Designing an antibody Fv against a YchJ-like protein

The target is a YchJ-like middle NTF2-like domain-containing protein from Burkholderiales: MTLSRPDACPCGGASPAPAGRAPAPRYAACCGRFIDGGEAAPTALELMRSRYSAYVLGATDYLRATWDARTCPADLDADPTAPDAPRWLGLAVKRHAQADARHAEVEFVARYKLGGRAYRLHETSRFERDEHGFWRYVDGDVSER

The starting Fv, numbered sequentially along each chain, is: VH: QVQLLESGAELARPGASVKLSCKASGYTFTHYRMQWVRQRPGQGLEWIGAISLLLRRTRYSQKFKGKATLTADTSSSTASMQLSSLASEDSAVYYCARLTLDEGYWGQGTSVTVSS VL: DIQMTQSPSSLSASLGGKVTITCKANQDIGDVLAWYQHKPGKGPRLLIYYASSLASGISSRFSGSGSGRDYSFSISNLEPEDAATYYCLQNDNFSATFGGGTKLEIK

Modelled complex:
């Protein structure tokens, strides 16, 4: 059974550039290319956005496939219907920086509700690229503010 | 410089199976799914299915479930399609293709002839 | 599976003229639709993607439009090289469906 996919991409096309009045990109033309289509994300920014969308959609296999094996949780499960699942509200990207051919960071804020309360996840995530150009999430620093 | 090189023509009896291959070059094989399309004589293009190595996923058109089986080997950058229980209506040219929403690369086609 | 109804199935037109081909989906496909040209002995060639965007290296004589379930494709200033079979393709990253094709002859 395949979960239905939204028309608009959950990531909103988030980037460090100021948002314009343009509508969110269509999911199929945005993160759907990676999550469902199996294309490798060409930048850490696109990977980070697609991983946010994957959490929204419960695409656990995509999250695992794009996670560094050394840091990937063995029991990862992003089921959005679980009783304790967060309800994601939006994504803002603060910064995307590639330090060299194999290392990049993305600073973002993801908003969500859990147990009726609103929260912000503010993280600077680290990404590494293998010799074939495929980016993977490694880990990140969560900011309390 | 993306190239998809398909295996040679196949002649088969009804009820047999054949395995077609598609060797990819000019890109990182695991970063894109591989798709298969057929064209029967005098007919249009028909999508058969796709395999994603990154996601370890296959998908089939409903018409081809049970007929086609897709596999791939990352060490040789080769996608394969097995066609089973061949019938005369399976005589066609079979293409492998790397189809994204804004790019399409196609193999040269492999002719399969099923004769009684 | 999504179904695509393409018409007409064949078409004949004069050099320098214009033709229009249509595809109708059995449900809203969100403009994720491509148009391909297929000539005997060659692989299909992408002309239009996202319903209206011109593929890299493709002449602006080719154009596409439409939304929802209804899509159109046009060739203006027809040249002899435009004789081919044309297909719409719906592709949602899960599966894909071709229209039945339109054979274009140039007289």
């Amino acid at each position: 059974m395949t979960l239905s996919r939204p028309d608009a991409c959950p990531c909103g096309g988030a980037s460090p550039a100021p948002a314009g009045r343009a509508p969110a990109p269509r999911y199929a033309a945005c993160c759907g290319r990676f999550i469902d289509g199996g294309e490798a994300a060409p930048t850490a920014l696109e990977l980070m956005r697609s991983r946010y969308s994957a959490y929204v959609l419960g695409a656990t296999d995509y999250l695992r496939a794009t996670w560094d094996a050394r840091t990937c949780p063995a029991d990862l499960d992003a089921d959005p219907t679980a009783p304790d699942a967060p309800r994601w509200l939006g994504l803002a990207v603060k910064r995307h920086a590639q330090a060299d051919a194999r290392h990049a960071e993305v600073e973002f804020v993801a908003r969500y509700k859990l147990g009726g309360r609103a929260y912000r996840l503010h993280e600077t995530s680290r990404f590494e690229r293998d010799e074939h150009g495929f980016w993977r999430y490694v880990d990140g620093d969560v900011s309390e503010r | 410089q993306v190239q998809l090189l398909e295996s040679g023509a196949e002649l088969a009896r009804p009820g047999a199976s054949v395995k077609l291959s598609c060797k990819a070059s000019g890109y990182t094989f695991t970063h894109y799914r591989m798709q298969w399309v057929r064209q029967r004589p005098g007919q249009g293009l028909e999508w058969i299915g796709a395999i994603s190595l990154l996601l370890r996923r296959t998908r089939y058109s409903q018409k081809f479930k049970g007929k086609a089986t897709l596999t791939a080997d990352t060490s040789s950058s080769t996608a394969s399609m097995q066609l089973s229980s061949l019938a005369s209506e399976d005589s066609a040219v079979y293409y492998c293709a790397r189809l994204t929403l804004d790019e399409g690369y196609w193999g040269q086609g492999t002719s399969v002839t099923v004769s009684s | 599976d999504i179904q695509m109804t393409q018409s007409p199935s064949s078409l004949s037109a004069s050099l320098g003229g214009k033709v229009t081909i249509t595809c109708k989906a059995n449900q809203d496909i969100g403009d994720v639709l491509a148009w391909y040209q297929h000539k005997p002995g060659k692989g299909p060639r992408l002309l239009i993607y996202y319903a209206s965007s011109l593929a890299s290296g493709i002449s602006s004589r080719f154009s596409g439009s439409g939304s929802g379930r209804d899509y159109s494709f046009s060739i203006s200033n027809l040249e002899p090289e435009d004789a081919a079979t044309y297909y719409c393709l719906q592709n949602d990253n899960f599966s894909a469906t071709f229209g039945g094709g339109t054979k274009l002859e140039i007289k």

Every structure and every effect on binding described here is a computed prediction, not a measurement.

The first step combines heavy-chain R33G and L101F with light-chain F94P. The arginine grazes target G37 and G38, the leucine grazes target A28 and A29, and the phenylalanine rests against target R5 and D36. With these mutations in place, the target is predicted to be engaged far worse than by the starting design, which remains the current lead. No reliable pose emerges. Losing the aromatic contact may matter, and glycine and proline could both disturb their loops.

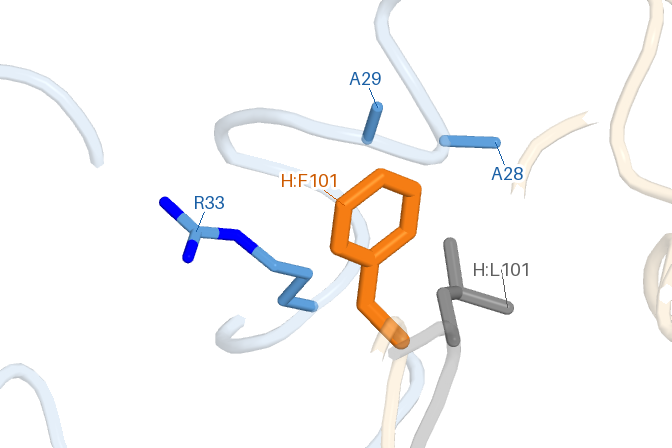
Heavy-chain L101F beside target A28, A29 and R33, with the old side chain gray, the new one orange and target residues blue. Here and below, any dashes link polar atoms that lie close in one sampled model; a bond that most other predictions lack is treated as absent in the text.

Step two makes light-chain G30S, D31S and N93D. G30 hydrogen-bonds through its backbone to target R26, and D31 forms a salt bridge with that arginine. N93 hydrogen-bonds to the target's A28 backbone and lies against G32, D36 and G37. Introduced together, the mutations compromise predicted affinity. The binder shifts: S30 bonds to the target's L3 backbone, S31 has no stable partner, and D93 only brushes target D36. Removing an acid from beside arginine while adding one beside aspartate is probably a poor exchange.

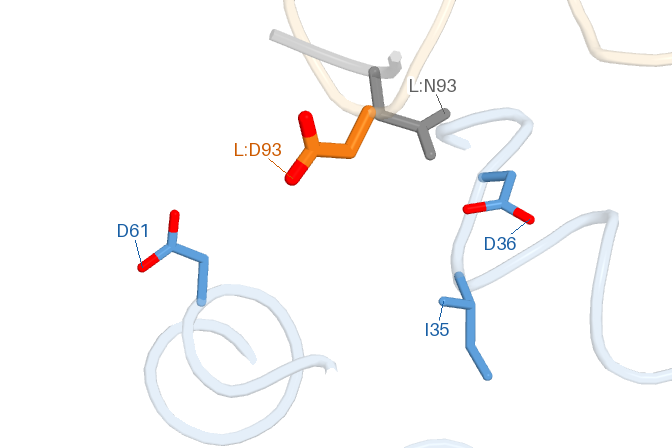
Light-chain N93D with target I35, D36 and D61.

Step three makes heavy-chain Y32R and T100K, replacing residues that both lean on target E39. The resulting binder is predicted to be far looser than the current lead, and cannot be placed with confidence. Positive charges near a glutamate look attractive, but long, flexible side chains may fail to reproduce the fit of tyrosine and threonine.

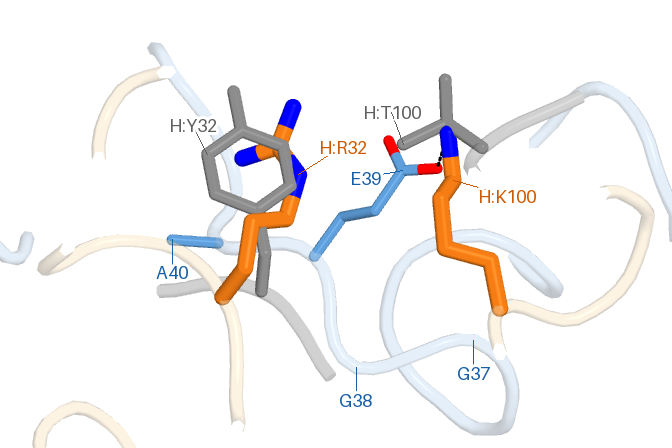
Heavy-chain Y32R and T100K with target G37, G38, E39 and A40.

Step four brings heavy-chain H31N and T100N with light-chain G30D. H31 shares a backbone hydrogen bond with target A40 and nestles against A40, G133 and F134. T100 contacts target E39, and G30 bonds to target R26. The predicted verdict is greatly reduced binding, with no dependable pose. Asparagine may cover the target less well than the histidine ring, though any of the mutations could be responsible.

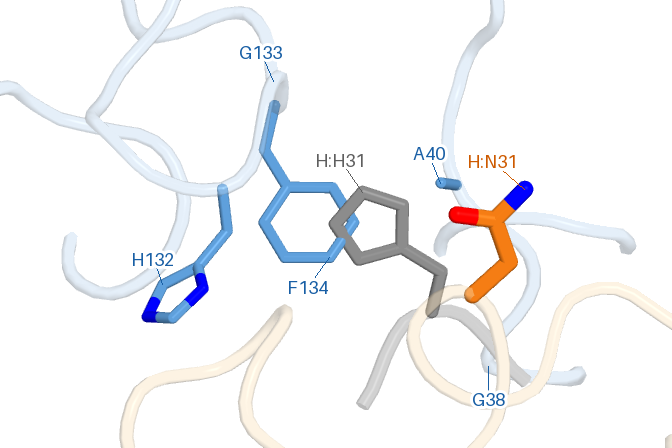
Heavy-chain H31N with target G38, A40, H132, G133 and F134.

Step five pairs heavy-chain L101R, at the light contact with target A28 and A29, with light-chain N93H, at the hydrogen bond to A28. In comparison to the current lead, this binder shows a predicted loss of affinity. In a shifted pose, R101 bonds to the target's A28 backbone and H93 moves against target R5. Heavy-chain D102 now approaches target E39, and light-chain D92 approaches target D36, so repulsion between acids may contribute.

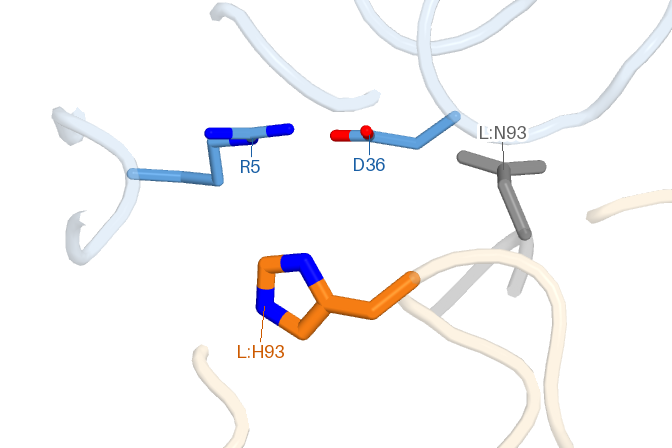
Light-chain N93H with target R5 and D36.

Step six makes heavy-chain Y32N, L55F and L101I. Y32 leans on target E39, L55 sits against target G38 and Y62, and L101 skims target A28 and A29. With these in place, the modelled engagement is worse than the current lead's. N32 scarcely reaches target G38 and E39, F55 meets Y62 and A65, and I101 moves to D36 and G37. The shifted binder loses its light-chain bonds to target R26, which the new packing apparently cannot repay.

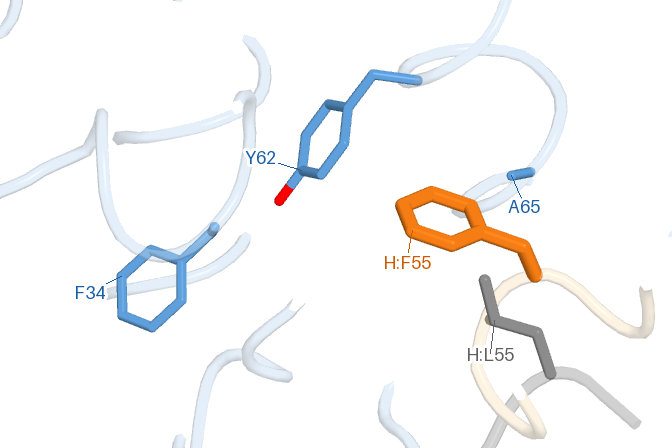
Heavy-chain L55F with target F34, Y62 and A65.

Step seven makes heavy-chain L55V and R57Q, changing the leucine against target G38 and Y62 and the arginine that forms a salt bridge with target D61. Introduced into the binder, the pair lowers predicted affinity. V55 contacts target A65, Q57 finds no lasting partner, and the pose again slips away from target R26. Valine probably lacks leucine's reach, and neutral glutamine cannot replace the charge pairing.

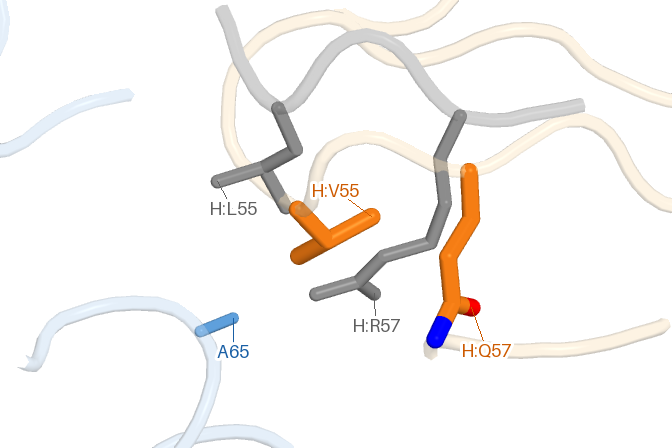
Heavy-chain L55V and R57Q with target A65.

Step eight makes light-chain V32I and S95L. The valine rests on target A28, while the serine has no regular contact. The resulting binder is predicted to be tighter and becomes the current lead, carrying both mutations forward. I32 only brushes target R26 and A28, and L95 grazes target M1, which hardly explains the gain. Light-chain N93 adds a hydrogen bond to the target's G32 backbone, so the benefit may come indirectly from how the loops sit.

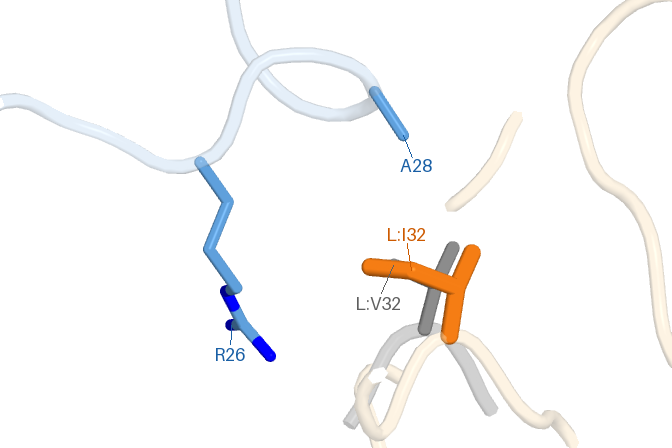
Light-chain V32I with target R26 and A28.

Step nine combines heavy-chain L54Y and L101F with light-chain Q27S. In the current lead, L54 lies against target F134, L101 lies against target A28, and Q27 grazes target T2. The computed verdict is greatly reduced binding. Yet Y54 contacts target E39, A40 and F134 and hydrogen-bonds to Y62 and R136, while F101 spreads across target A28, G32, D36 and G37. S27 loses touch. The pose shifts and pulls heavy-chain H31 away from target H132 and G133, suggesting that added bulk can gain local contacts at the expense of the overall fit.

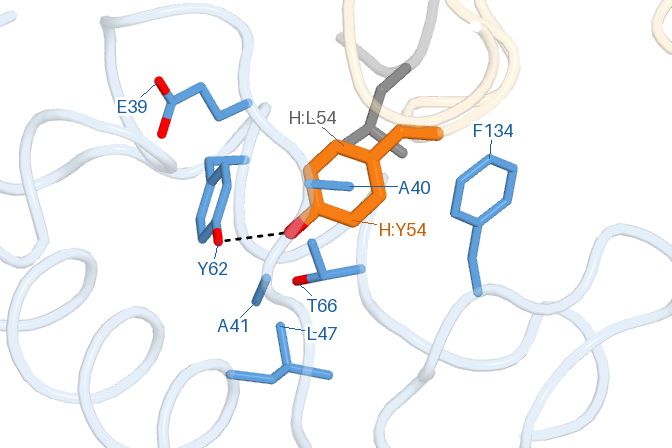
Heavy-chain L54Y with target E39, A40, A41, L47, Y62, T66 and F134.

Step ten pairs heavy-chain T30M with light-chain D31W. The threonine rests on target F134, and the aspartate is now only in slight contact with target R26. Compared with the current lead, the variant shows a large predicted loss of affinity. M30 reaches target H132 and F134, and W31 meets target R5. These larger side chains may push the binder out of register: heavy-chain H31 leaves target G133, and heavy-chain R56 approaches the like-charged target R136.

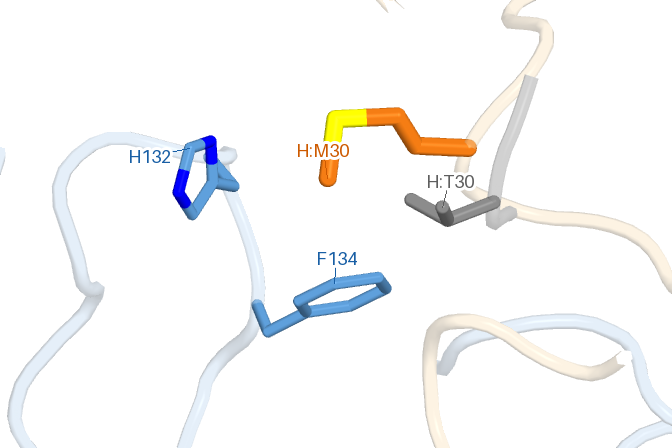
Heavy-chain T30M with target H132 and F134.

Step eleven makes heavy-chain L55G and R57K with light-chain F94I. L55 contacts target G38 and Y62, R57 now skims target I35, D36 and D61, and F94 lies against target L3, R5 and D36. With these mutations in place, the target is predicted to be engaged far worse, and the pose is uncertain. Stripping away the leucine side chain and the aromatic ring plausibly removes too much packing, even though lysine keeps the charge.

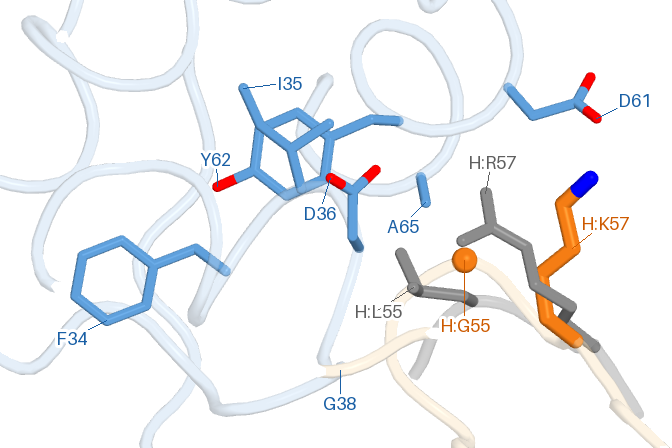
Heavy-chain L55G and R57K with target F34, I35, D36, G38, D61, Y62 and A65.

Step twelve combines heavy-chain L53P and L54Y with light-chain A96L. Of the old residues, only L54 has a steady contact, with target F134. Introduced together, the mutations improve predicted affinity, and all pass into the new current lead. Y54 lies against target T66 and F134, while P53 and L96 stay clear of the target. Heavy-chain R33 now bonds to the target's D36 backbone and settles against G37 and G38. Since L54Y also appears in step nine, its value seems to depend on context. Proline may shape the loop to seat the ring, but no variant isolates that effect.

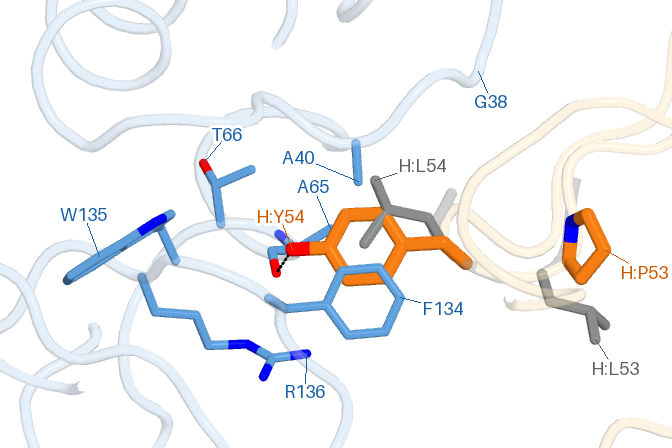
Heavy-chain L54Y and L53P with target G38, A40, A65, T66, F134, W135 and R136.

Step thirteen makes heavy-chain H31M and R33T with light-chain I29E. H31 bonds to the target's A40 and H132 backbones and contacts G133 and F134, R33 holds target D36 to G38, and I29 grazes target R26. The resulting binder is predicted to be looser than the current lead. M31 keeps target A40 and F134 but loses H132 and G133, and T33 bonds to the target's G37 backbone instead. E29 finds no partner, and light-chain D92 loses its salt bridge to target R26. Methionine's inability to mimic histidine's side-chain hydrogen bonding may be part of the cost.

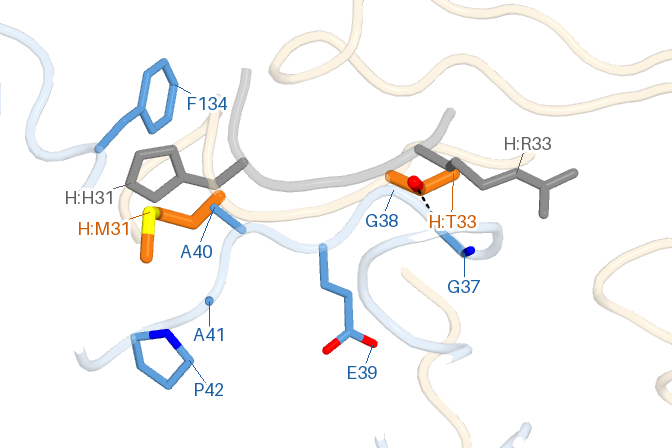
Heavy-chain H31M and R33T with target G37, G38, E39, A40, A41, P42 and F134.

Step fourteen pairs heavy-chain R57N with light-chain G30S. In the current lead, R57 forms salt bridges with target D36 and D61 and bonds to the I35 backbone, while G30 just brushes target R26. The predicted verdict is reduced binding. S30 gains a hydrogen bond and packing with target R26, but N57 makes no lasting contact. Losing the arginine's reach and charge probably outweighs what the serine adds.

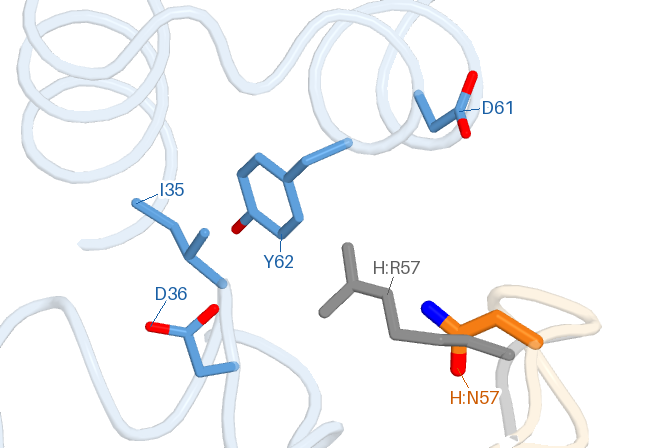
Heavy-chain R57N with target I35, D36, D61 and Y62.

The best design is therefore that of step twelve, carrying heavy-chain L53P and L54Y and light-chain V32I, S95L and A96L. Its interface is confidently modelled, and it is predicted to bind far better than the start.

Its sequence is: VH: QVQLLESGAELARPGASVKLSCKASGYTFTHYRMQWVRQRPGQGLEWIGAISPYLRRTRYSQKFKGKATLTADTSSSTASMQLSSLASEDSAVYYCARLTLDEGYWGQGTSVTVSS VL: DIQMTQSPSSLSASLGGKVTITCKANQDIGDILAWYQHKPGKGPRLLIYYASSLASGISSRFSGSGSGRDYSFSISNLEPEDAATYYCLQNDNFLLTFGGGTKLEIK

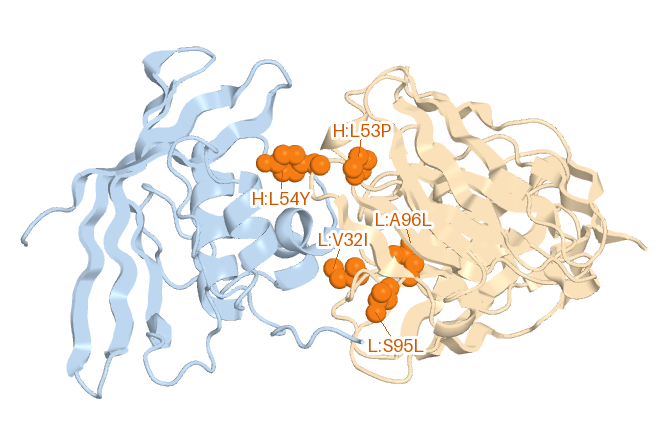
The final complex, with the target pale blue, the binder pale orange and side chains that differ from the start as orange spheres.

The predictions favor a binder that follows the target's surface from I35 to A40, with the caveat that mutations were always tested in groups. On the heavy chain, they favor long, positive side chains where R57 meets target D36 and D61 and where R33 reaches the D36 backbone. They favor a hydrogen-bonding ring at position 31 beside target A40 and H132 to F134, a compact T30 against F134, and neutral Y32 and T100 against E39. Medium-sized leucines suit position 55 against target Y62 and position 101 near A29, while Y54, in the company of P53, covers target T66 and F134.

On the light chain, the favored arrangement has aromatic F94 against target A28, G32, R33, D36 and G37, with acidic D92 and aliphatic I32 at target R26. Substitutions with little direct contact, such as L95 and L96, accompany the predicted gains and are worth exploring. The predictions discourage replacing heavy-chain R57, adding bulk at heavy-chain 101 or light-chain 31, bringing like charges together at target D36, E39 or R136, and pursuing new contacts that displace the rest of the interface.